The target is a DUF7734 domain-containing protein from Cyanophyceae.

Target sequence: MSAPIGFRLEKYGRKHPEEVLIVNLQKASGEPDTVLIYNGYSSSLMHSTIYDPDIPLITKEDQIISIDRLASPYDPVQPNYLQTGLTRQEMEQLLLQENI

Starting minibinder: SLKELVKLIRERYGVSALKYSFRLGGMSKKEALIDIAENIIKDFPGDKELVSLAKEALKEAKEAKDSDIDLEDIAILNFFLAFFPPLQ

Predicted complex (target, then binder):
Amino acid sequence: MSAPIGFRLEKYGRKHPEEVLIVNLQKASGEPDTVLIYNGYSSSLMHSTIYDPDIPLITKEDQIISIDRLASPYDPVQPNYLQTGLTRQEMEQLLLQENI
Amino acid sequence: SLKELVKLIRERYGVSALKYSFRLGGMSKKEALIDIAENIIKDFPGDKELVSLAKEALKEAKEAKDSDIDLEDIAILNFFLAFFPPLQ
Repeated sequence: MSAPIGFRLEKYGRKHPEEVLIVNLQKASGEPDTVLIYNGYSSSLMHSTIYDPDIPLITKEDQIISIDRLASPYDPVQPNYLQTGLTRQEMEQLLLQENI
Repeated sequence: SLKELVKLIRERYGVSALKYSFRLGGMSKKEALIDIAENIIKDFPGDKELVSLAKEALKEAKEAKDSDIDLEDIAILNFFLAFFPPLQ
């Protein structure tokens, strides 16, 4: 059984400090959220509550809509996309290729 | 000091506007602050004021109890690194 995807994405970010991941998701409540992952740290851009470090921001009840890979730093005016619109399955394949 | 570093980041770079729900990825607050302060020093050597404050924050982090470290301060510094290009 593989680790939860939120932890795997953080591991990817730790391995790739030159990148920023933007994860667009829908919470089980139906609310949208955007999670930024950089250097192994995760942040919700739409919720201000700071989580326990042992609980991922992306739960199994959340639906990942898309994942974007960007070159760090993230400039929202002129973002430097490496890949856009990755599905969960496409990102999982990349994680497998990275042995994550 | 960490407070002065965070104040500089908020005022000079405007980082205070972001919402934070922030995860340390398996690190303690102390470990994360040390990591982030070291990255600021490495990435911004041409900004002497920023480096000086980051070195003070690094020393403070090494001496601090984990419970005394404010997670929001760590998140602000991490967002700074995520959004702002290195300065040689």

All structures and binding effects here are computed estimates, untested by experiment.

## Design 1: L24M

We begin with binder Leu24, a loop residue that only grazes the target's Gly40, Tyr41 and Pro53. With L24M, the binder is predicted to bind less tightly. No reliable bound arrangement emerges, so contacts cannot tell us why. The starting design remains the incumbent, our best so far.

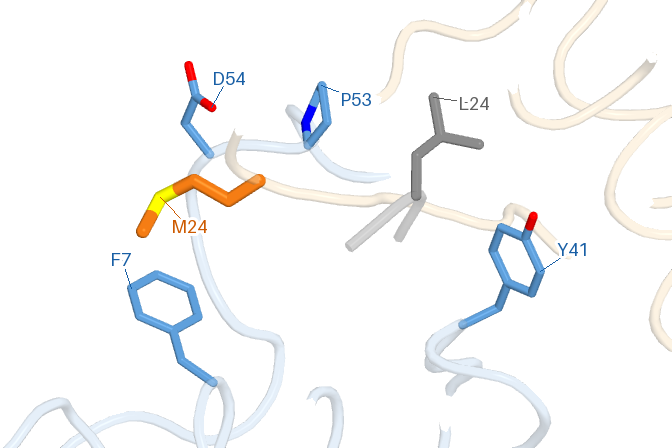
L24M is overlaid on the earlier pose, with the old side chain gray, the new one orange, and target Phe7, Tyr41, Pro53 and Asp54 blue. Throughout, dashed lines are the polar contacts of just the one model drawn; a bond that most other predictions lack is treated as absent in the text.

## Design 2: R23A and L24F

Now the same leucine changes along with Arg23, on the binder's strand. That arginine forms a salt bridge with target Glu10, lies against Phe7, Pro56 and Leu57, and hydrogen-bonds to the backbone at Ser42 and Pro53.

Built into the incumbent, R23A and L24F loosen predicted binding. The variant cannot be placed with confidence. Alanine can supply neither arginine's charge nor its reach, a plausible cost, though L24F may contribute too.

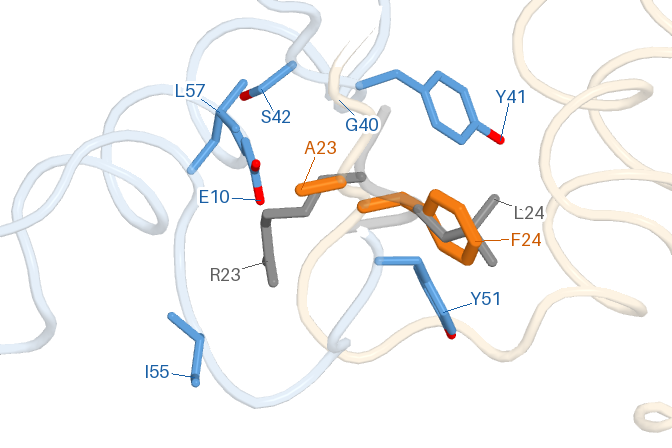
R23A and L24F are shown with target residues including Glu10, Tyr41, Ser42 and Leu57.

## Design 3: K19H and D35E

Binder Lys19, in a loop, brushes target His47. Asp35, on the binder's second helix, makes a salt bridge with target Arg14 and hydrogen bonds with Asn39 and Tyr41. Next to the incumbent, the K19H and D35E variant is predicted to bind better, and we carry both edits forward.

Glu35 keeps the same partners, while His19 lightly touches target Ser44 and Leu45. Elsewhere, binder Arg23 gains a hydrogen bond to the backbone of target Asp52, and binder Leu71 meets target Tyr51. The longer acid may let the binder settle more comfortably, but we cannot separate the two edits.

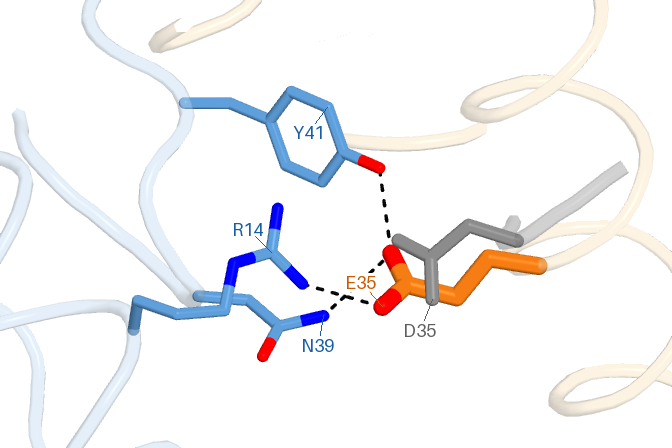
D35E is shown with target Arg14, Asn39 and Tyr41.

## Design 4: Y20E and E35S

Tyr20, on the binder's strand, skims target Ser44, Leu45, His47 and Ser48, while binder Glu35 holds the polar contacts we just saw. The Y20E and E35S variant is expected to bind far less tightly than the incumbent.

There is no dependable pose to inspect. Serine is uncharged and probably too short to reach glutamate's partners, although the new charge at position 20 could also matter.

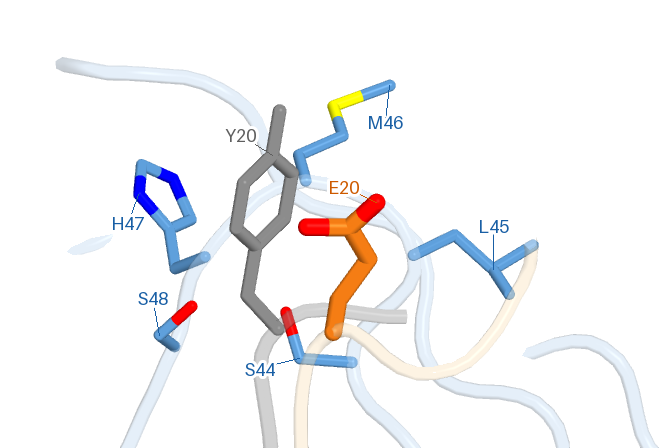
Y20E is shown beside the target stretch from Ser44 to Ser48.

## Design 5: L18M and Y20D

Here the lightly engaged Tyr20 changes together with binder Leu18, a loop residue with no consistent target contact. With L18M and Y20D, the modelled binder appears to bind about as tightly, and the incumbent stays.

Met18 just reaches target Leu45, and Asp20 just reaches target Ser48. The aromatic ring seems dispensable and an acid tolerable, which points toward E35S as the larger problem in the previous design.

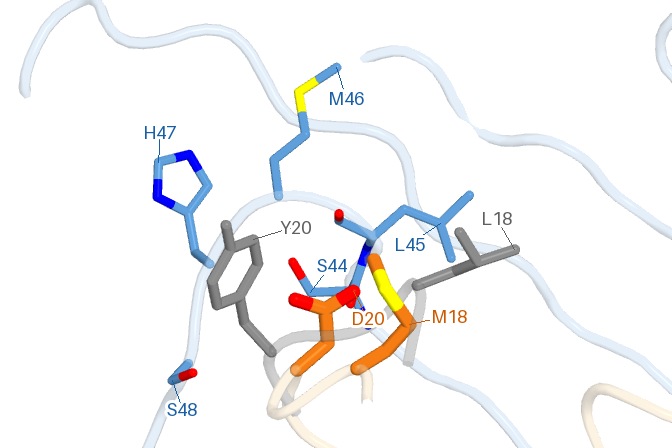
Y20D and L18M are shown with target residues Ser44 through Ser48.

## Design 6: S21P

Binder Ser21 pairs its backbone with target Ser44 and also hydrogen-bonds to His47 and Thr49. Introduced into the incumbent, S21P weakens computed binding.

Proline rests against target Ser44 and Leu57 but makes none of those bonds, and binder Arg23 loses its hold on target Asp52, Ile55 and Pro56. Proline has neither a backbone NH nor a hydroxyl, so it probably disrupts the strand pairing and unsettles the nearby arginine.

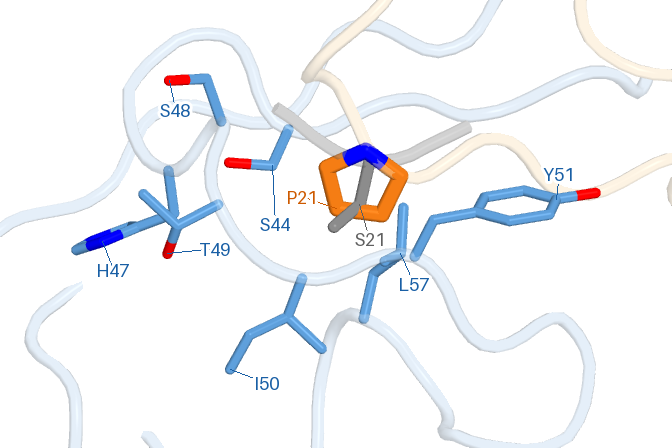
S21P is shown with target residues including Ser44, His47, Thr49 and Leu57.

## Design 7: Y20G and M27R

We return to binder Tyr20, with its glancing contacts, and add Met27, a loop residue lying against target Tyr41. Compared with the incumbent, the Y20G and M27R variant binds better in the prediction, so both edits are kept.

Gly20 makes only faint contact. Arg27 still covers target Tyr41, adds packing against Arg14 and Gly40, and hydrogen-bonds to the backbone of Asn39 and Gly40. There are apparent costs: it brings a positive charge near target Arg14, and binder Glu35 loses its salt bridge. The new bonds may outweigh these, though the glycine could share the credit.

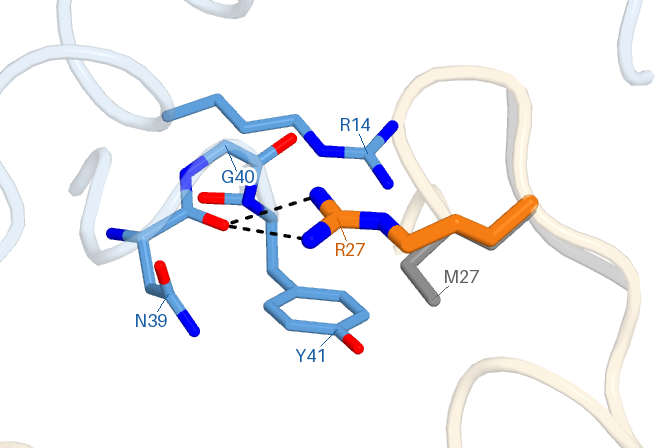
M27R is shown with target Arg14, Asn39, Gly40 and Tyr41.

## Design 8: G20Y and S21A

Binder Gly20 hardly engages the target, whereas Ser21 hydrogen-bonds with target Ser44, His47 and Thr49. By the prediction, the G20Y and S21A variant should bind less tightly than the incumbent.

The restored tyrosine pairs its backbone with target Ser44 and lies along Leu45 through Ser48. Ala21 keeps only the Ser44 bond. Losing the serine hydroxyl may cost more than the added packing returns, but neither edit is tested alone.

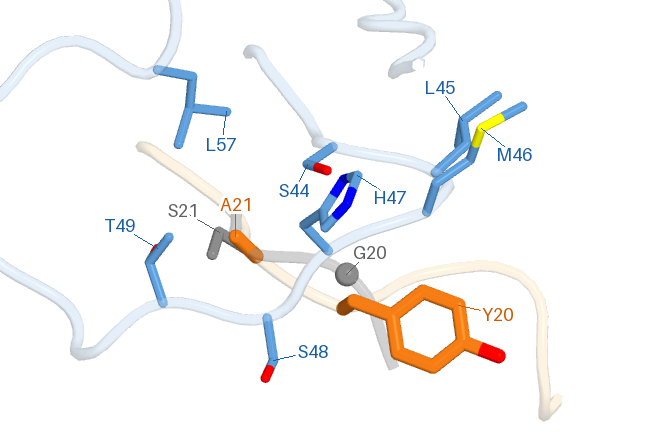
S21A and G20Y are shown with target Ser44 through Thr49, and Leu57.

## Design 9: I36N and L81F

Ile36, on the binder's second helix, presses against target Tyr41, and Leu81, on its fourth, against target Tyr38. With I36N and L81F, predicted binding is far weaker.

Asn36 trades packing for a hydrogen bond to Tyr41, and Phe81 still meets Tyr38. Binder Arg27 shifts from target Gly40 toward a bond with Tyr41. A likely reading is that Tyr41 needs nonpolar cover from position 36, although the bulkier residue at 81 may also hurt.

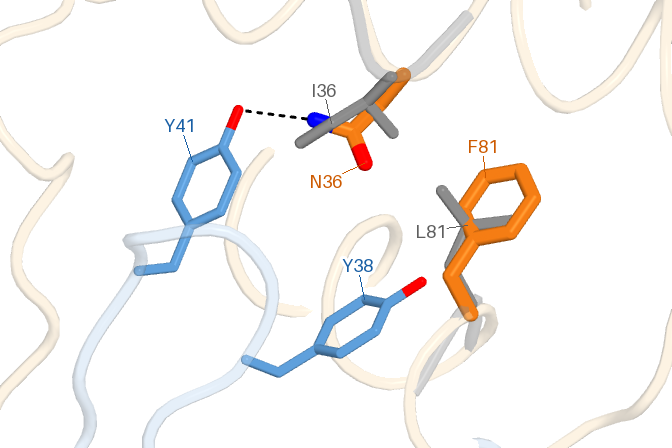
L81F and I36N are shown with target Tyr38 and Tyr41.

## Design 10: I36L and A82Y

Binder Ile36, beside target Tyr41, now changes with Ala82, a fourth-helix residue that touches target Tyr38 and shares a backbone hydrogen bond with Tyr74. Engineered into the incumbent, I36L and A82Y roughly preserve predicted binding, and neither is adopted.

Leu36 maintains the packing. Tyr82 keeps alanine's contacts and spreads onto target Val20, Leu36 and Tyr74. However, binder Arg27 lets go of target Gly40, and binder Glu35 of target Asn39, so gains and losses may cancel.

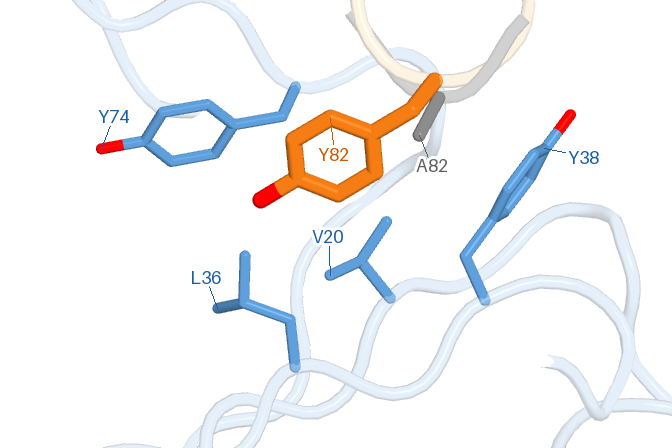
A82Y is shown with target Val20, Leu36, Tyr38 and Tyr74.

## Design 11: R27K

Recall that binder Arg27 bonds to the backbone of target Asn39 and Gly40. Set beside the incumbent, the R27K variant is computed to bind worse.

Lysine still lies against target Arg14 and Tyr41, but both backbone bonds disappear. This suggests that arginine's branched guanidinium group is what counts: lysine keeps the repulsion from Arg14 without that compensation.

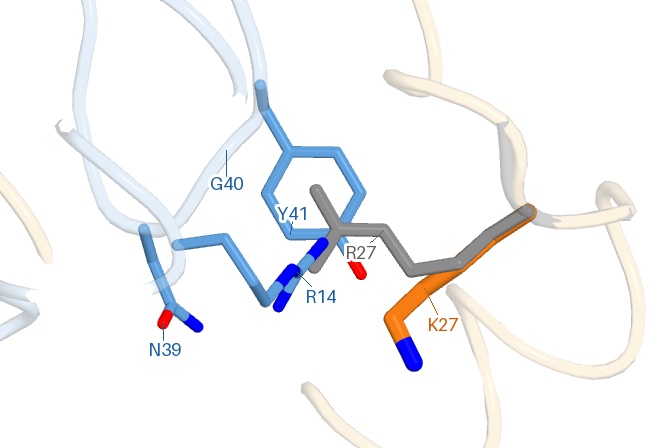
R27K is shown with target Arg14, Asn39, Gly40 and Tyr41.

## Design 12: L71F

Leu71, on the binder's fourth helix, leans on target Tyr51. After L71F, predicted binding deteriorates relative to the incumbent.

Phenylalanine contacts the same tyrosine, while binder Arg27 exchanges its contacts with target Gly40 for a hydrogen bond to Tyr41. Perhaps the larger ring nudges the binder out of position; the local contact alone does not explain the result.

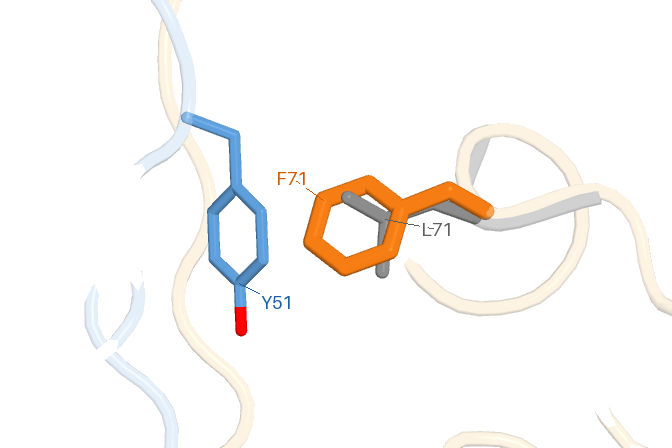
L71F is shown with target Tyr51.

## Design 13: H19Q

In the incumbent, the binder's loop residue His19 makes a backbone hydrogen bond to target Ser48. The H19Q variant is expected to bind less tightly.

Gln19 merely brushes target Leu45, His47 and Ser48, and binder Leu71 comes away from target Tyr51. Because the lost bond involves backbone, histidine may act indirectly, by helping to position this loop.

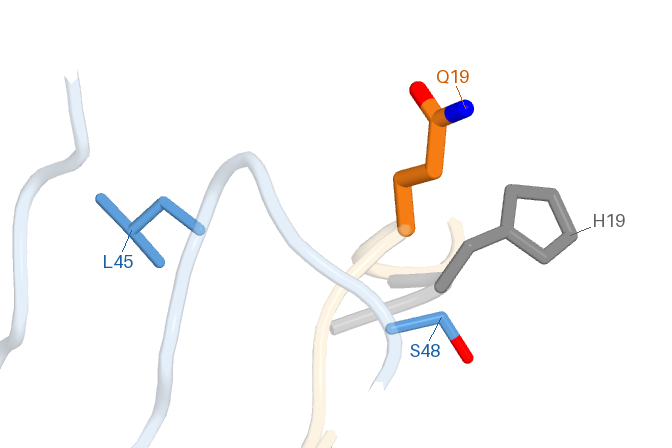
H19Q is shown with target Leu45 and Ser48.

## Design 14: L81I

Binder Leu81, against target Tyr38, now changes on its own. With L81I, the modelled binder appears to hold the target less tightly.

Isoleucine still meets Tyr38, but target Ser43 now touches binder Phe22 instead of Phe79, and binder Pro85 loses target Pro73. Branching closer to the backbone may alter how this helix sits.

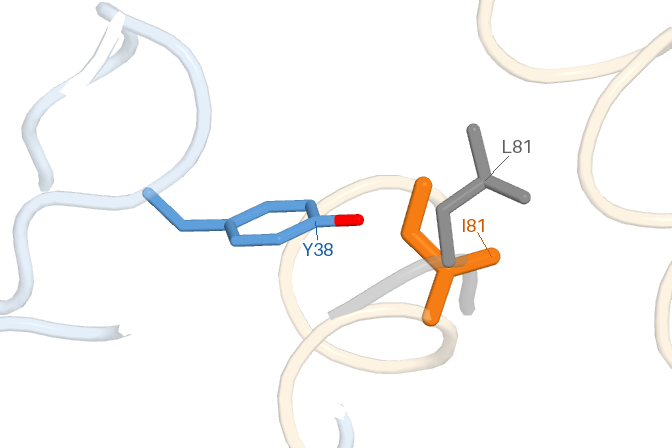
L81I is shown with target Tyr38.

## Design 15: F84I

Phe84, in the loop after the binder's fourth helix, makes only passing contact with target Pro73. Placed in the incumbent, F84I tightens predicted binding, and we carry it forward.

Ile84 touches Pro73 just as lightly, so the contacts do not explain the gain. A smaller side chain might simply be easier for this loop to accommodate.

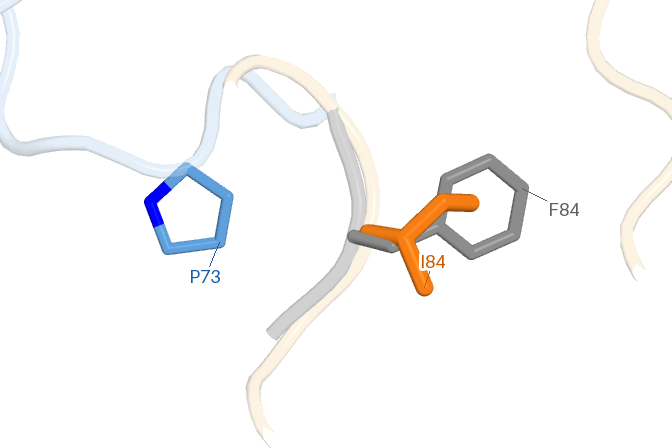
F84I is shown with target Pro73.

## Design 16: E35R and P85I

Binder Glu35 hydrogen-bonds to target Asn39 and Tyr41, and the binder's loop residue Pro85 rests on target Pro73. Against the incumbent, the E35R and P85I variant is predicted to bind far worse.

No trustworthy complex emerges. Arginine at 35 would plausibly crowd positive charge near target Arg14 and binder Arg27, while losing proline could loosen the loop. Either or both may be responsible.

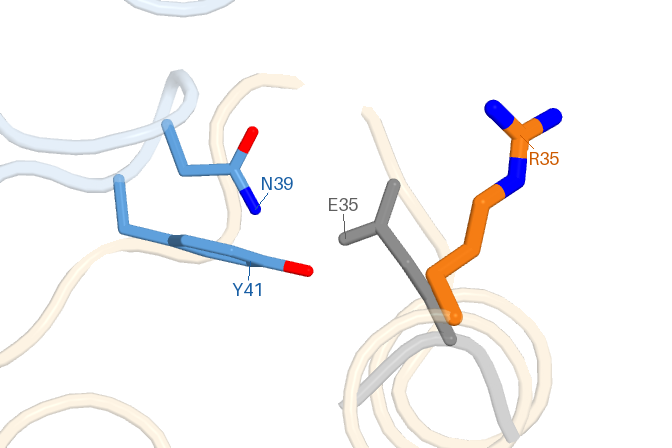
E35R is shown with target Asn39 and Tyr41.

## What this target wants

The best design overall is design 15, which carries K19H, Y20G, M27R, D35E and F84I, and is predicted to bind far better than the start.

Final sequence: SLKELVKLIRERYGVSALHGSFRLGGRSKKEALIEIAENIIKDFPGDKELVSLAKEALKEAKEAKDSDIDLEDIAILNFFLAFIPPLQ

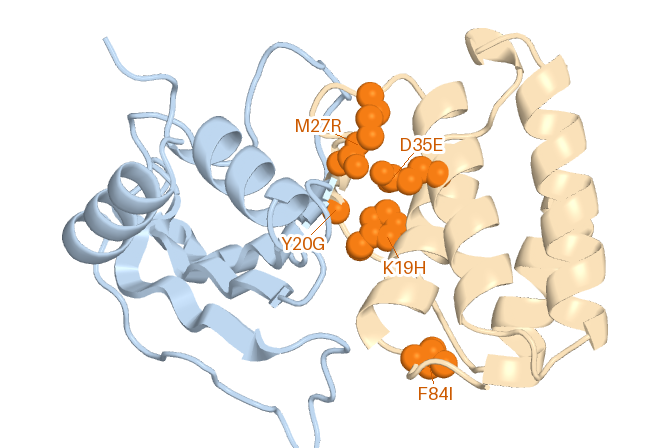
The final complex shows the target in pale blue, the binder in pale orange, and side chains that differ from the start as orange spheres.

The predictions favor a binder strand that pairs with the backbone of target Ser42 and Ser44. On that strand, they favor serine at 21 for hydrogen bonding and arginine at 23 to reach target Glu10 and the loop around Pro53. Position 20 can do without a side chain, while histidine beats glutamine at 19 and leucine beats methionine at 24.

Around target Tyr41, they favor nonpolar cover from binder Phe22, Leu24, Ala32 and an aliphatic residue at 36, edged by hydrogen bonds from glutamate at 35 and arginine at 27. Farther along, they favor leucines at binder positions 71 and 81, facing target Tyr51 and Tyr38, and isoleucine at 84. Binder Ala82, Phe83 and Pro85 complete the contact with target Leu36, Tyr38, Pro73 and Tyr74.

The predictions argue against proline at binder position 21 and, less directly because the edits come paired, against a polar residue at 36 or serine or arginine at 35. They also advise care with seemingly conservative swaps: lysine for arginine at 27 and isoleucine for leucine at 81 both weaken modelled binding.